# Nanobody mutations at the surface of an ArsR family transcriptional regulator

The surface covered by this nanobody combined the C-terminal helical region of an ArsR family transcriptional regulator with neighbouring strands and loops. Every structure and binding effect described here was predicted by computation, and none was measured.

Target sequence: MPLEFSSSDETPGLERVVGVLDDAACREIIAVLEAPKTVSDIADAADLPLSTTYRKLDRLTEAGLVEETVGVRQGRHTKSRYVATFDRIGICLDEERTFRIDVDQSQAQSLGGWANAIRKL

Starting nanobody: EVQLLESGGGLVQPGGSLRLSCAASGFTFRYSPMSWVRQAPGKGPEWVSGIRGGNGNTYYADSVKGRFTISRDNSKNTLYLQMNSLRAEDTAVYYCAKIIFLRNSSGAFAYRGQGTLVTVSS

Residues are numbered sequentially along each chain, without an antibody numbering scheme. At the start, binder P33, S35, W47, Y59, I99 and F101 surrounded target W114, while binder R52 and K98 formed salt bridges with target D104 and E67, respectively. Each round mutated the incumbent, the best nanobody so far, and was judged against it.

1. L102→G had a negative predicted effect. This CDR3 leucine had rested against target P36 and hydrogen-bonded through its backbone to target Q107. The variant could not be placed reliably, but glycine plausibly cost packing and loosened the loop.

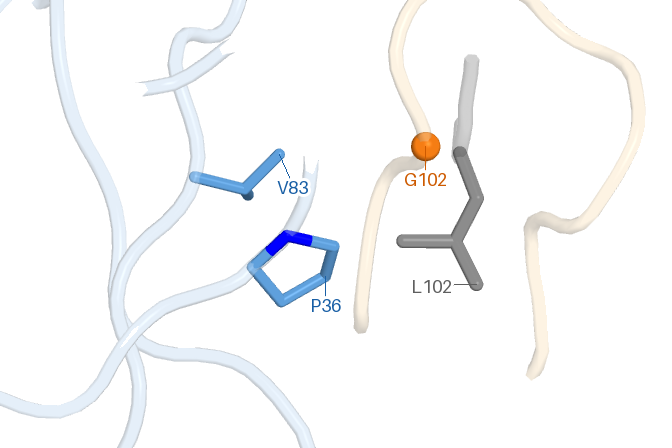
L102→G near target P36 and V83, with the old side chain gray, the new one orange and target residues blue. Dashes in these pictures mark polar contacts in a single prediction; the text counts only contacts that most of the models share.

2. Y31→D, S35→A and I51→L together made a poorer predicted binder. Binder Y31 had lain against target G64 and V103, while S35 contacted target W114 and I51 only grazed it. Losing the aromatic ring may have mattered, but no dependable pose emerged and the mutations were not separated.

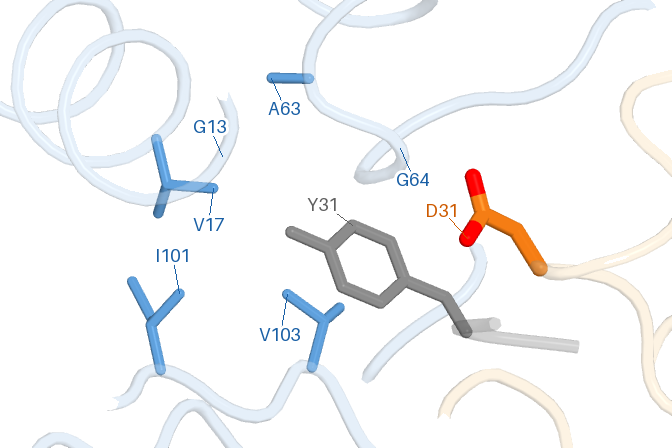
Y31→D near target A63, G64 and V103.

3. G53→S with A108→L was predicted to be neutral and was not kept. Binder S53 gained hydrogen bonds to target D104 and the backbone of V103, and binder L108 reached target K120 while retaining A117. The added contacts brought no evident net benefit.

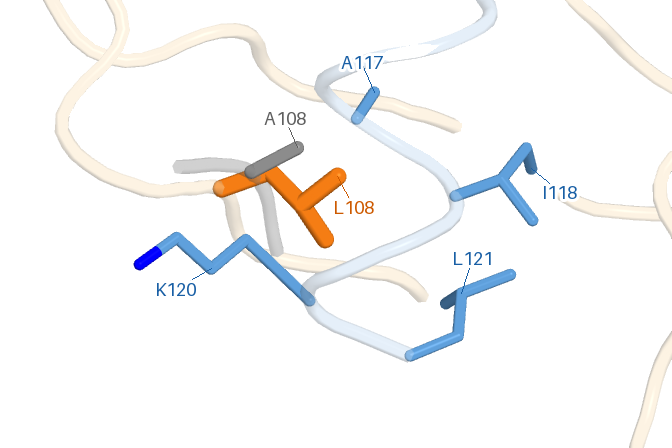
Binder A108→L near target A117 and K120.

4. For G53→Y, the predicted effect was negative. The CDR2 glycine had only brushed target D104, and the variant's placement was uncertain. Since serine had been accommodated, the ring was perhaps too large.

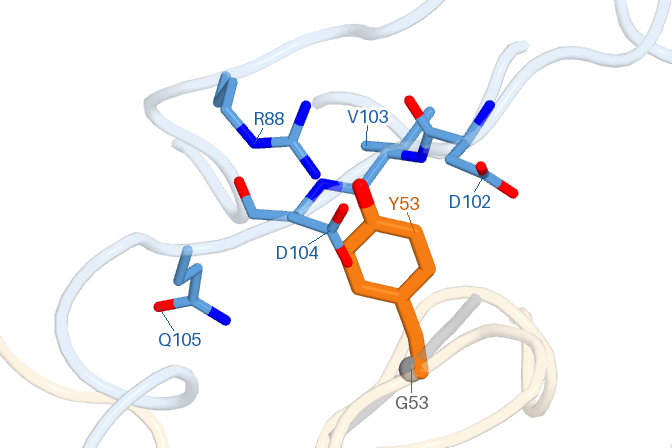
G53→Y laid onto the earlier pose, near target V103, D104 and Q105.

5. G50→V gave a poorer predicted binder. Binder G50 had sat at the edge of target W114, so a branched side chain may have crowded the tryptophan, although there was no trustworthy pose to confirm this.

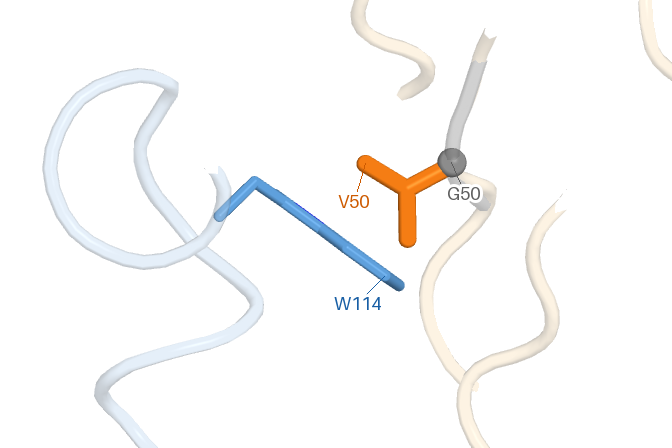
G50→V superimposed on the earlier pose, beside target W114.

6. I99→V left predicted binding about the same, and the incumbent stayed. Both side chains met target W114 from CDR3, suggesting that isoleucine's extra carbon was dispensable.

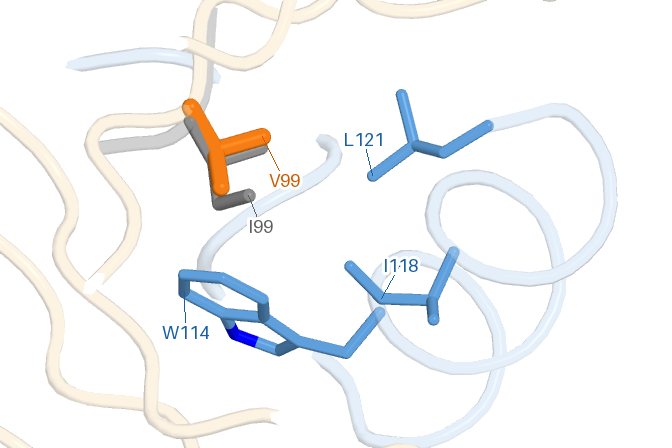
I99→V near target W114, I118 and L121.

7. Pairing F101→I with A108→I had a negative predicted effect. Binder F101 had nestled among target Q107, A108, G113 and W114, and the binder's own A108 had touched target A117. The new complex was poorly defined; I suspected the lost ring, though either mutation could have contributed.

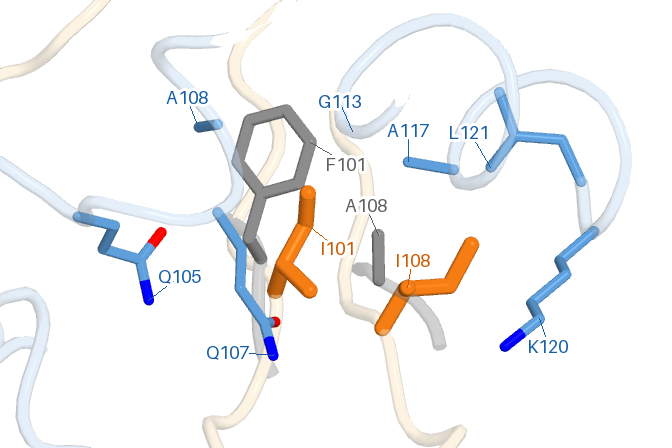
Binder F101→I and A108→I near target Q107, G113 and A117.

8. The predicted effect of G107→S was neutral, so glycine was retained. Serine turned a glancing CDR3 contact with target K120 into closer packing, but as in round 3, reaching that lysine brought no clear gain.

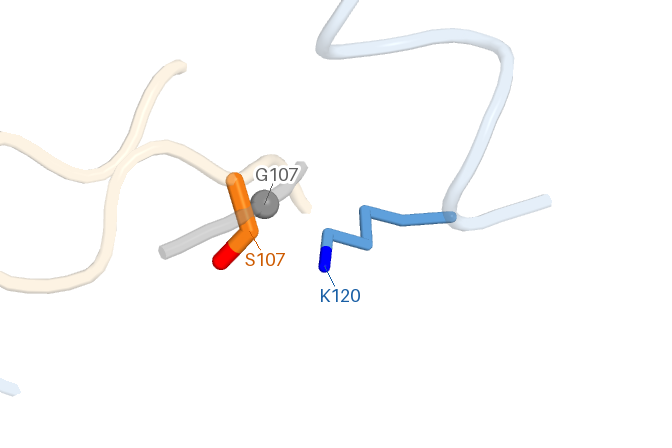
Binder G107→S beside target K120.

9. F101→L alone produced a poorer predicted binder, with no well-defined pose. Leucine preserved hydrophobicity, so the site around target G113 and W114 probably preferred phenylalanine's broad, flat face.

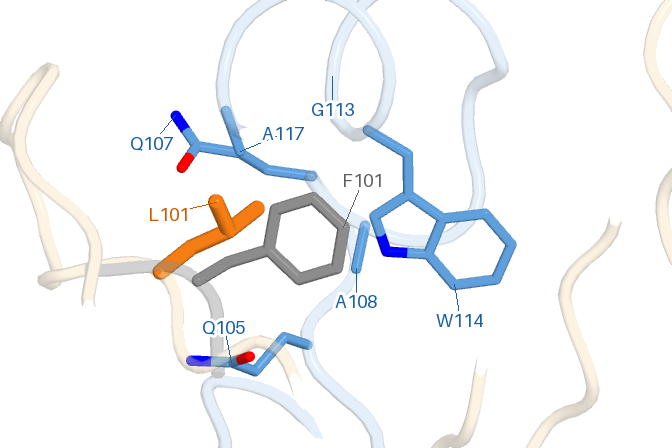
F101→L near target A108, G113 and W114.

10. T28→L, S32→Y and L102→F were jointly negative for predicted binding. In CDR1, T28 and S32 had skimmed target G64 and E67, respectively, while binder L102 had met target P36. All three grew, making crowding plausible, but no reliable pose showed where.

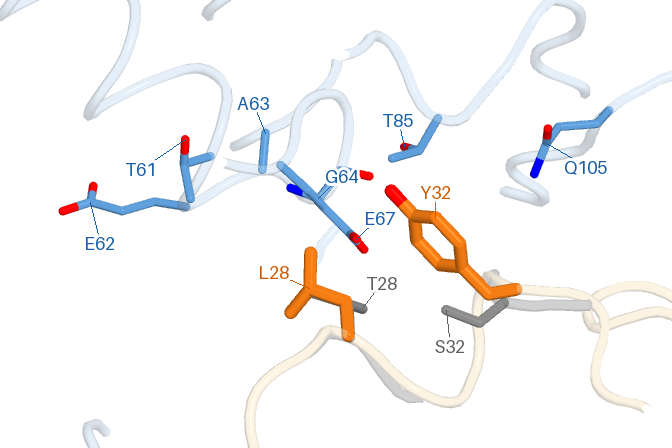
S32→Y and T28→L laid onto the earlier pose, near target G64 and E67.

11. With Y31→R, G50→P and L102→D, the nanobody was a poorer predicted binder and lacked a convincing placement. Charges replaced side chains that had packed against target V103 and P36, and proline entered a strand beside target W114. Any of these could have been disruptive.

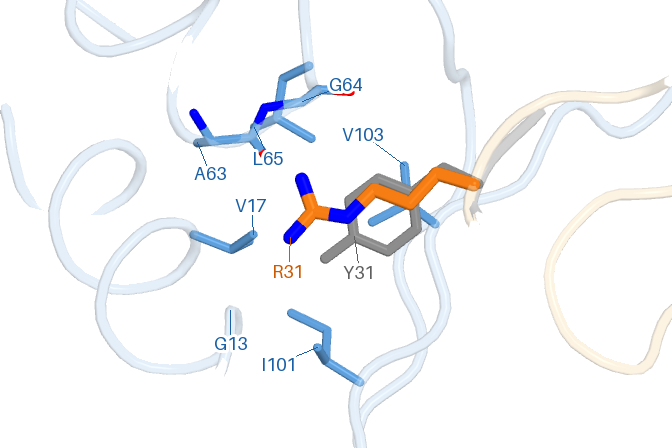
Y31→R overlaid on the earlier pose, near target A63, G64 and V103.

12. P33→N, G50→S and R103→E had a negative predicted effect. The first two put polar groups beside target W114, and the third placed an acid where arginine had lightly touched target E34 and D87. Poorer packing and charge repulsion were both possible, though the pose was unresolved.

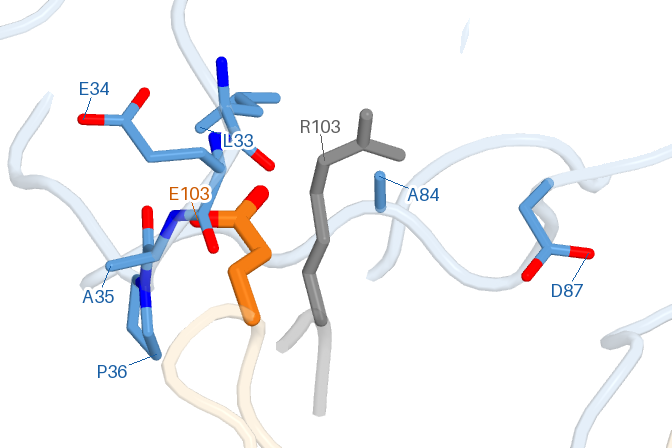
Binder R103→E laid onto the earlier pose, near target E34 and D87.

13. Y59→D, F101→Y and Y111→W yielded a poorer predicted binder. Binder Y59 had spanned target A108, Q109, L111 and W114, binder F101 had also met W114, and binder Y111 had scarcely reached target T69. New polar groups near the tryptophan may have been costly, but without a secure pose the cause stayed open.

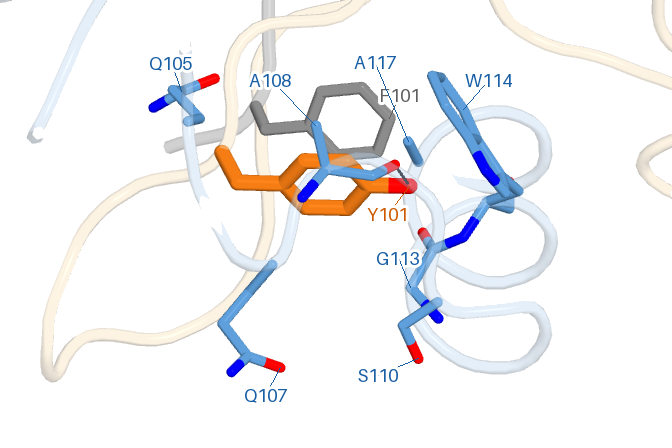
F101→Y near target Q107, G113 and W114.

14. I51→F, G54→Q and Y59→L had a positive predicted effect, and all three CDR2 mutations entered the incumbent. Binder F51 still only grazed target W114, and position 54 shifted its light contact from target D102 to A63. Binder L59 lay against target Q109 and S110, giving up tyrosine's wider packing and its hydrogen bond to the Q109 backbone. Elsewhere, binder Y31 gained packing against target E62 and a hydrogen bond to its backbone, while binder R30 approached the like-charged target R16. These distant changes suggested that the nanobody had settled differently, with no single mutation identifiable as the cause.

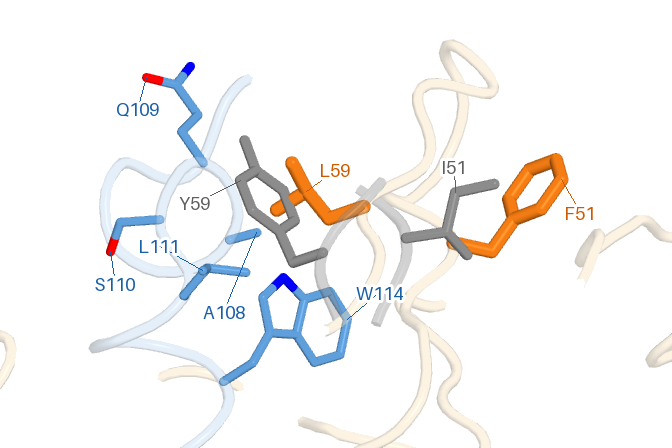
Y59→L and I51→F near target Q109, S110 and W114.

15. N57→S with L102→V made a better predicted binder, and both were carried forward. Binder position 57 had no persistent target contact before or after. Binder L102 had by now been resting on target V83; valine lost that packing but kept the backbone hydrogen bond to target Q107. The backbone of binder S105 also bonded to target Q107, while binder L59 lost its packing against target Q109. A shorter, β-branched residue may have helped shape CDR3.

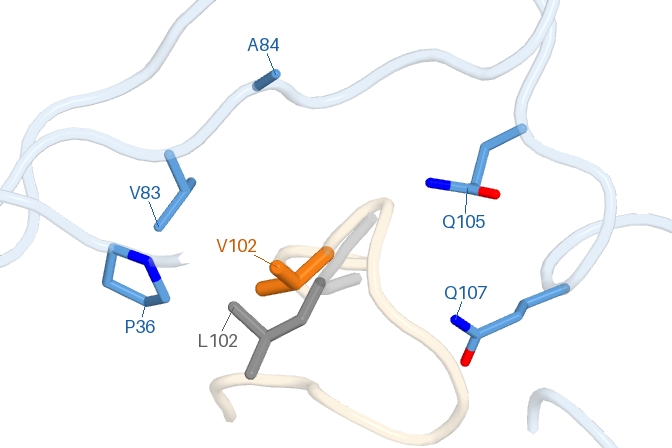
L102→V near target P36, V83 and Q107.

16. For G107→L, the predicted effect was positive, and the variant became the incumbent. Where glycine had only brushed target Q107, leucine hydrogen-bonded to it through its backbone and packed against target P36. The backbone of binder N104 gained a bond to target D87, although binder F101 lost packing against target Q105. A nonpolar anchor on the proline plausibly steadied the loop.

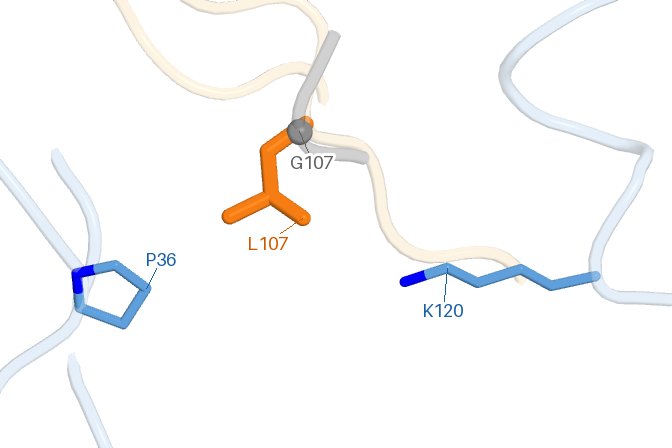
Binder G107→L near target P36 and K120.

17. G50→F, L107→N and Y111→M gave a far poorer predicted binder that could not be positioned with confidence. The set put bulk beside target W114, removed the leucine lying on target P36, and altered a marginal contact with target T69, V70 and L121. Rounds 5 and 16 made the first two the likelier causes.

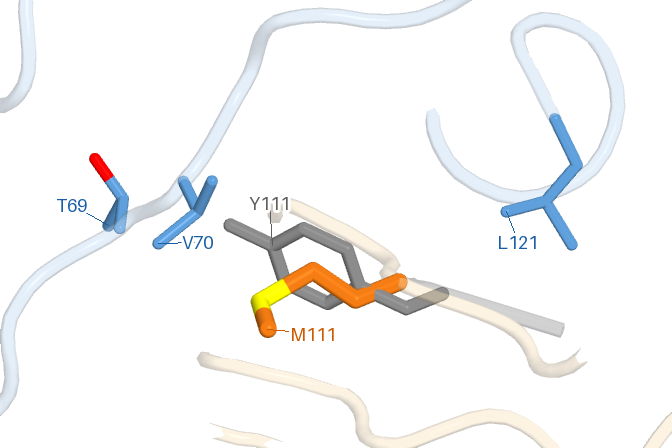
Binder Y111→M near target T69, V70 and L121.

18. The reversion V102→L had a strongly negative predicted effect. In this background, both residues packed against target V83 and kept the backbone bond to target Q107. The difference lay next door, where binder R103 lost its backbone-to-backbone hydrogen bond with target A84 and its packing against target A84 and F86. Valine therefore seemed to act by positioning its neighbour.

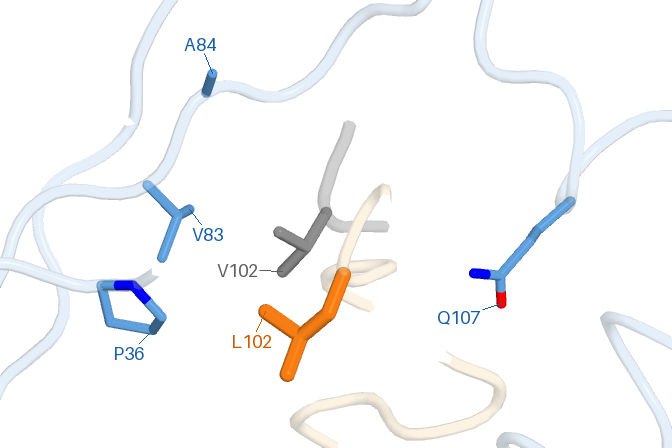
Binder V102→L near target V83, A84 and Q107.

The best design overall came from round 16 and carried I51→F, G54→Q, N57→S, Y59→L, L102→V and G107→L. It was a far better predicted binder than the starting nanobody, although its interface was modelled with only moderate confidence.

Final nanobody: EVQLLESGGGLVQPGGSLRLSCAASGFTFRYSPMSWVRQAPGKGPEWVSGFRGQNGSTLYADSVKGRFTISRDNSKNTLYLQMNSLRAEDTAVYYCAKIIFVRNSSLAFAYRGQGTLVTVSS

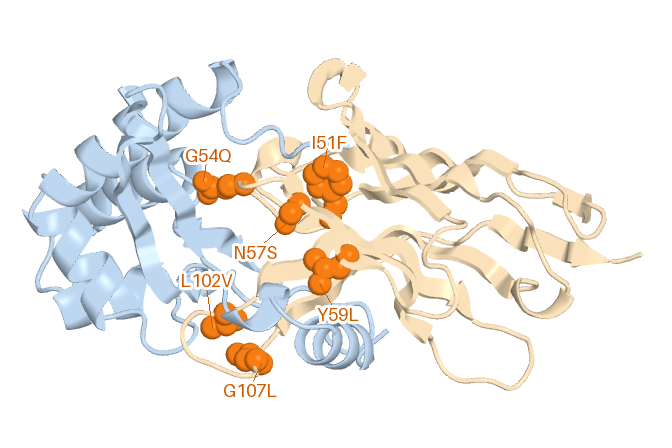
The final complex, with the target pale blue, the binder pale orange and side chains that differ from the start as orange spheres.

The predictions favored a largely hydrophobic cradle for target W114, built from binder P33, S35, W47, I99 and F101. Phenylalanine suited binder position 101 better than leucine, whereas either isoleucine or valine served at 99. Around that core, binder L59 met target S110 and L111, binder Y31 and Q54 hydrogen-bonded to the target backbone at E62 and G64, and binder K98 paired with target E67.

Further along CDR3, they favored valine at 102, apparently to hold binder R103 against target A84 and F86, and leucine at 107 to cover target P36. They argued against glycine at binder position 102, leucine there in the final loop, and tyrosine at 53. Binder position 50 was best left as glycine: every variant that replaced it was a poorer predicted binder, although only valine was tested alone.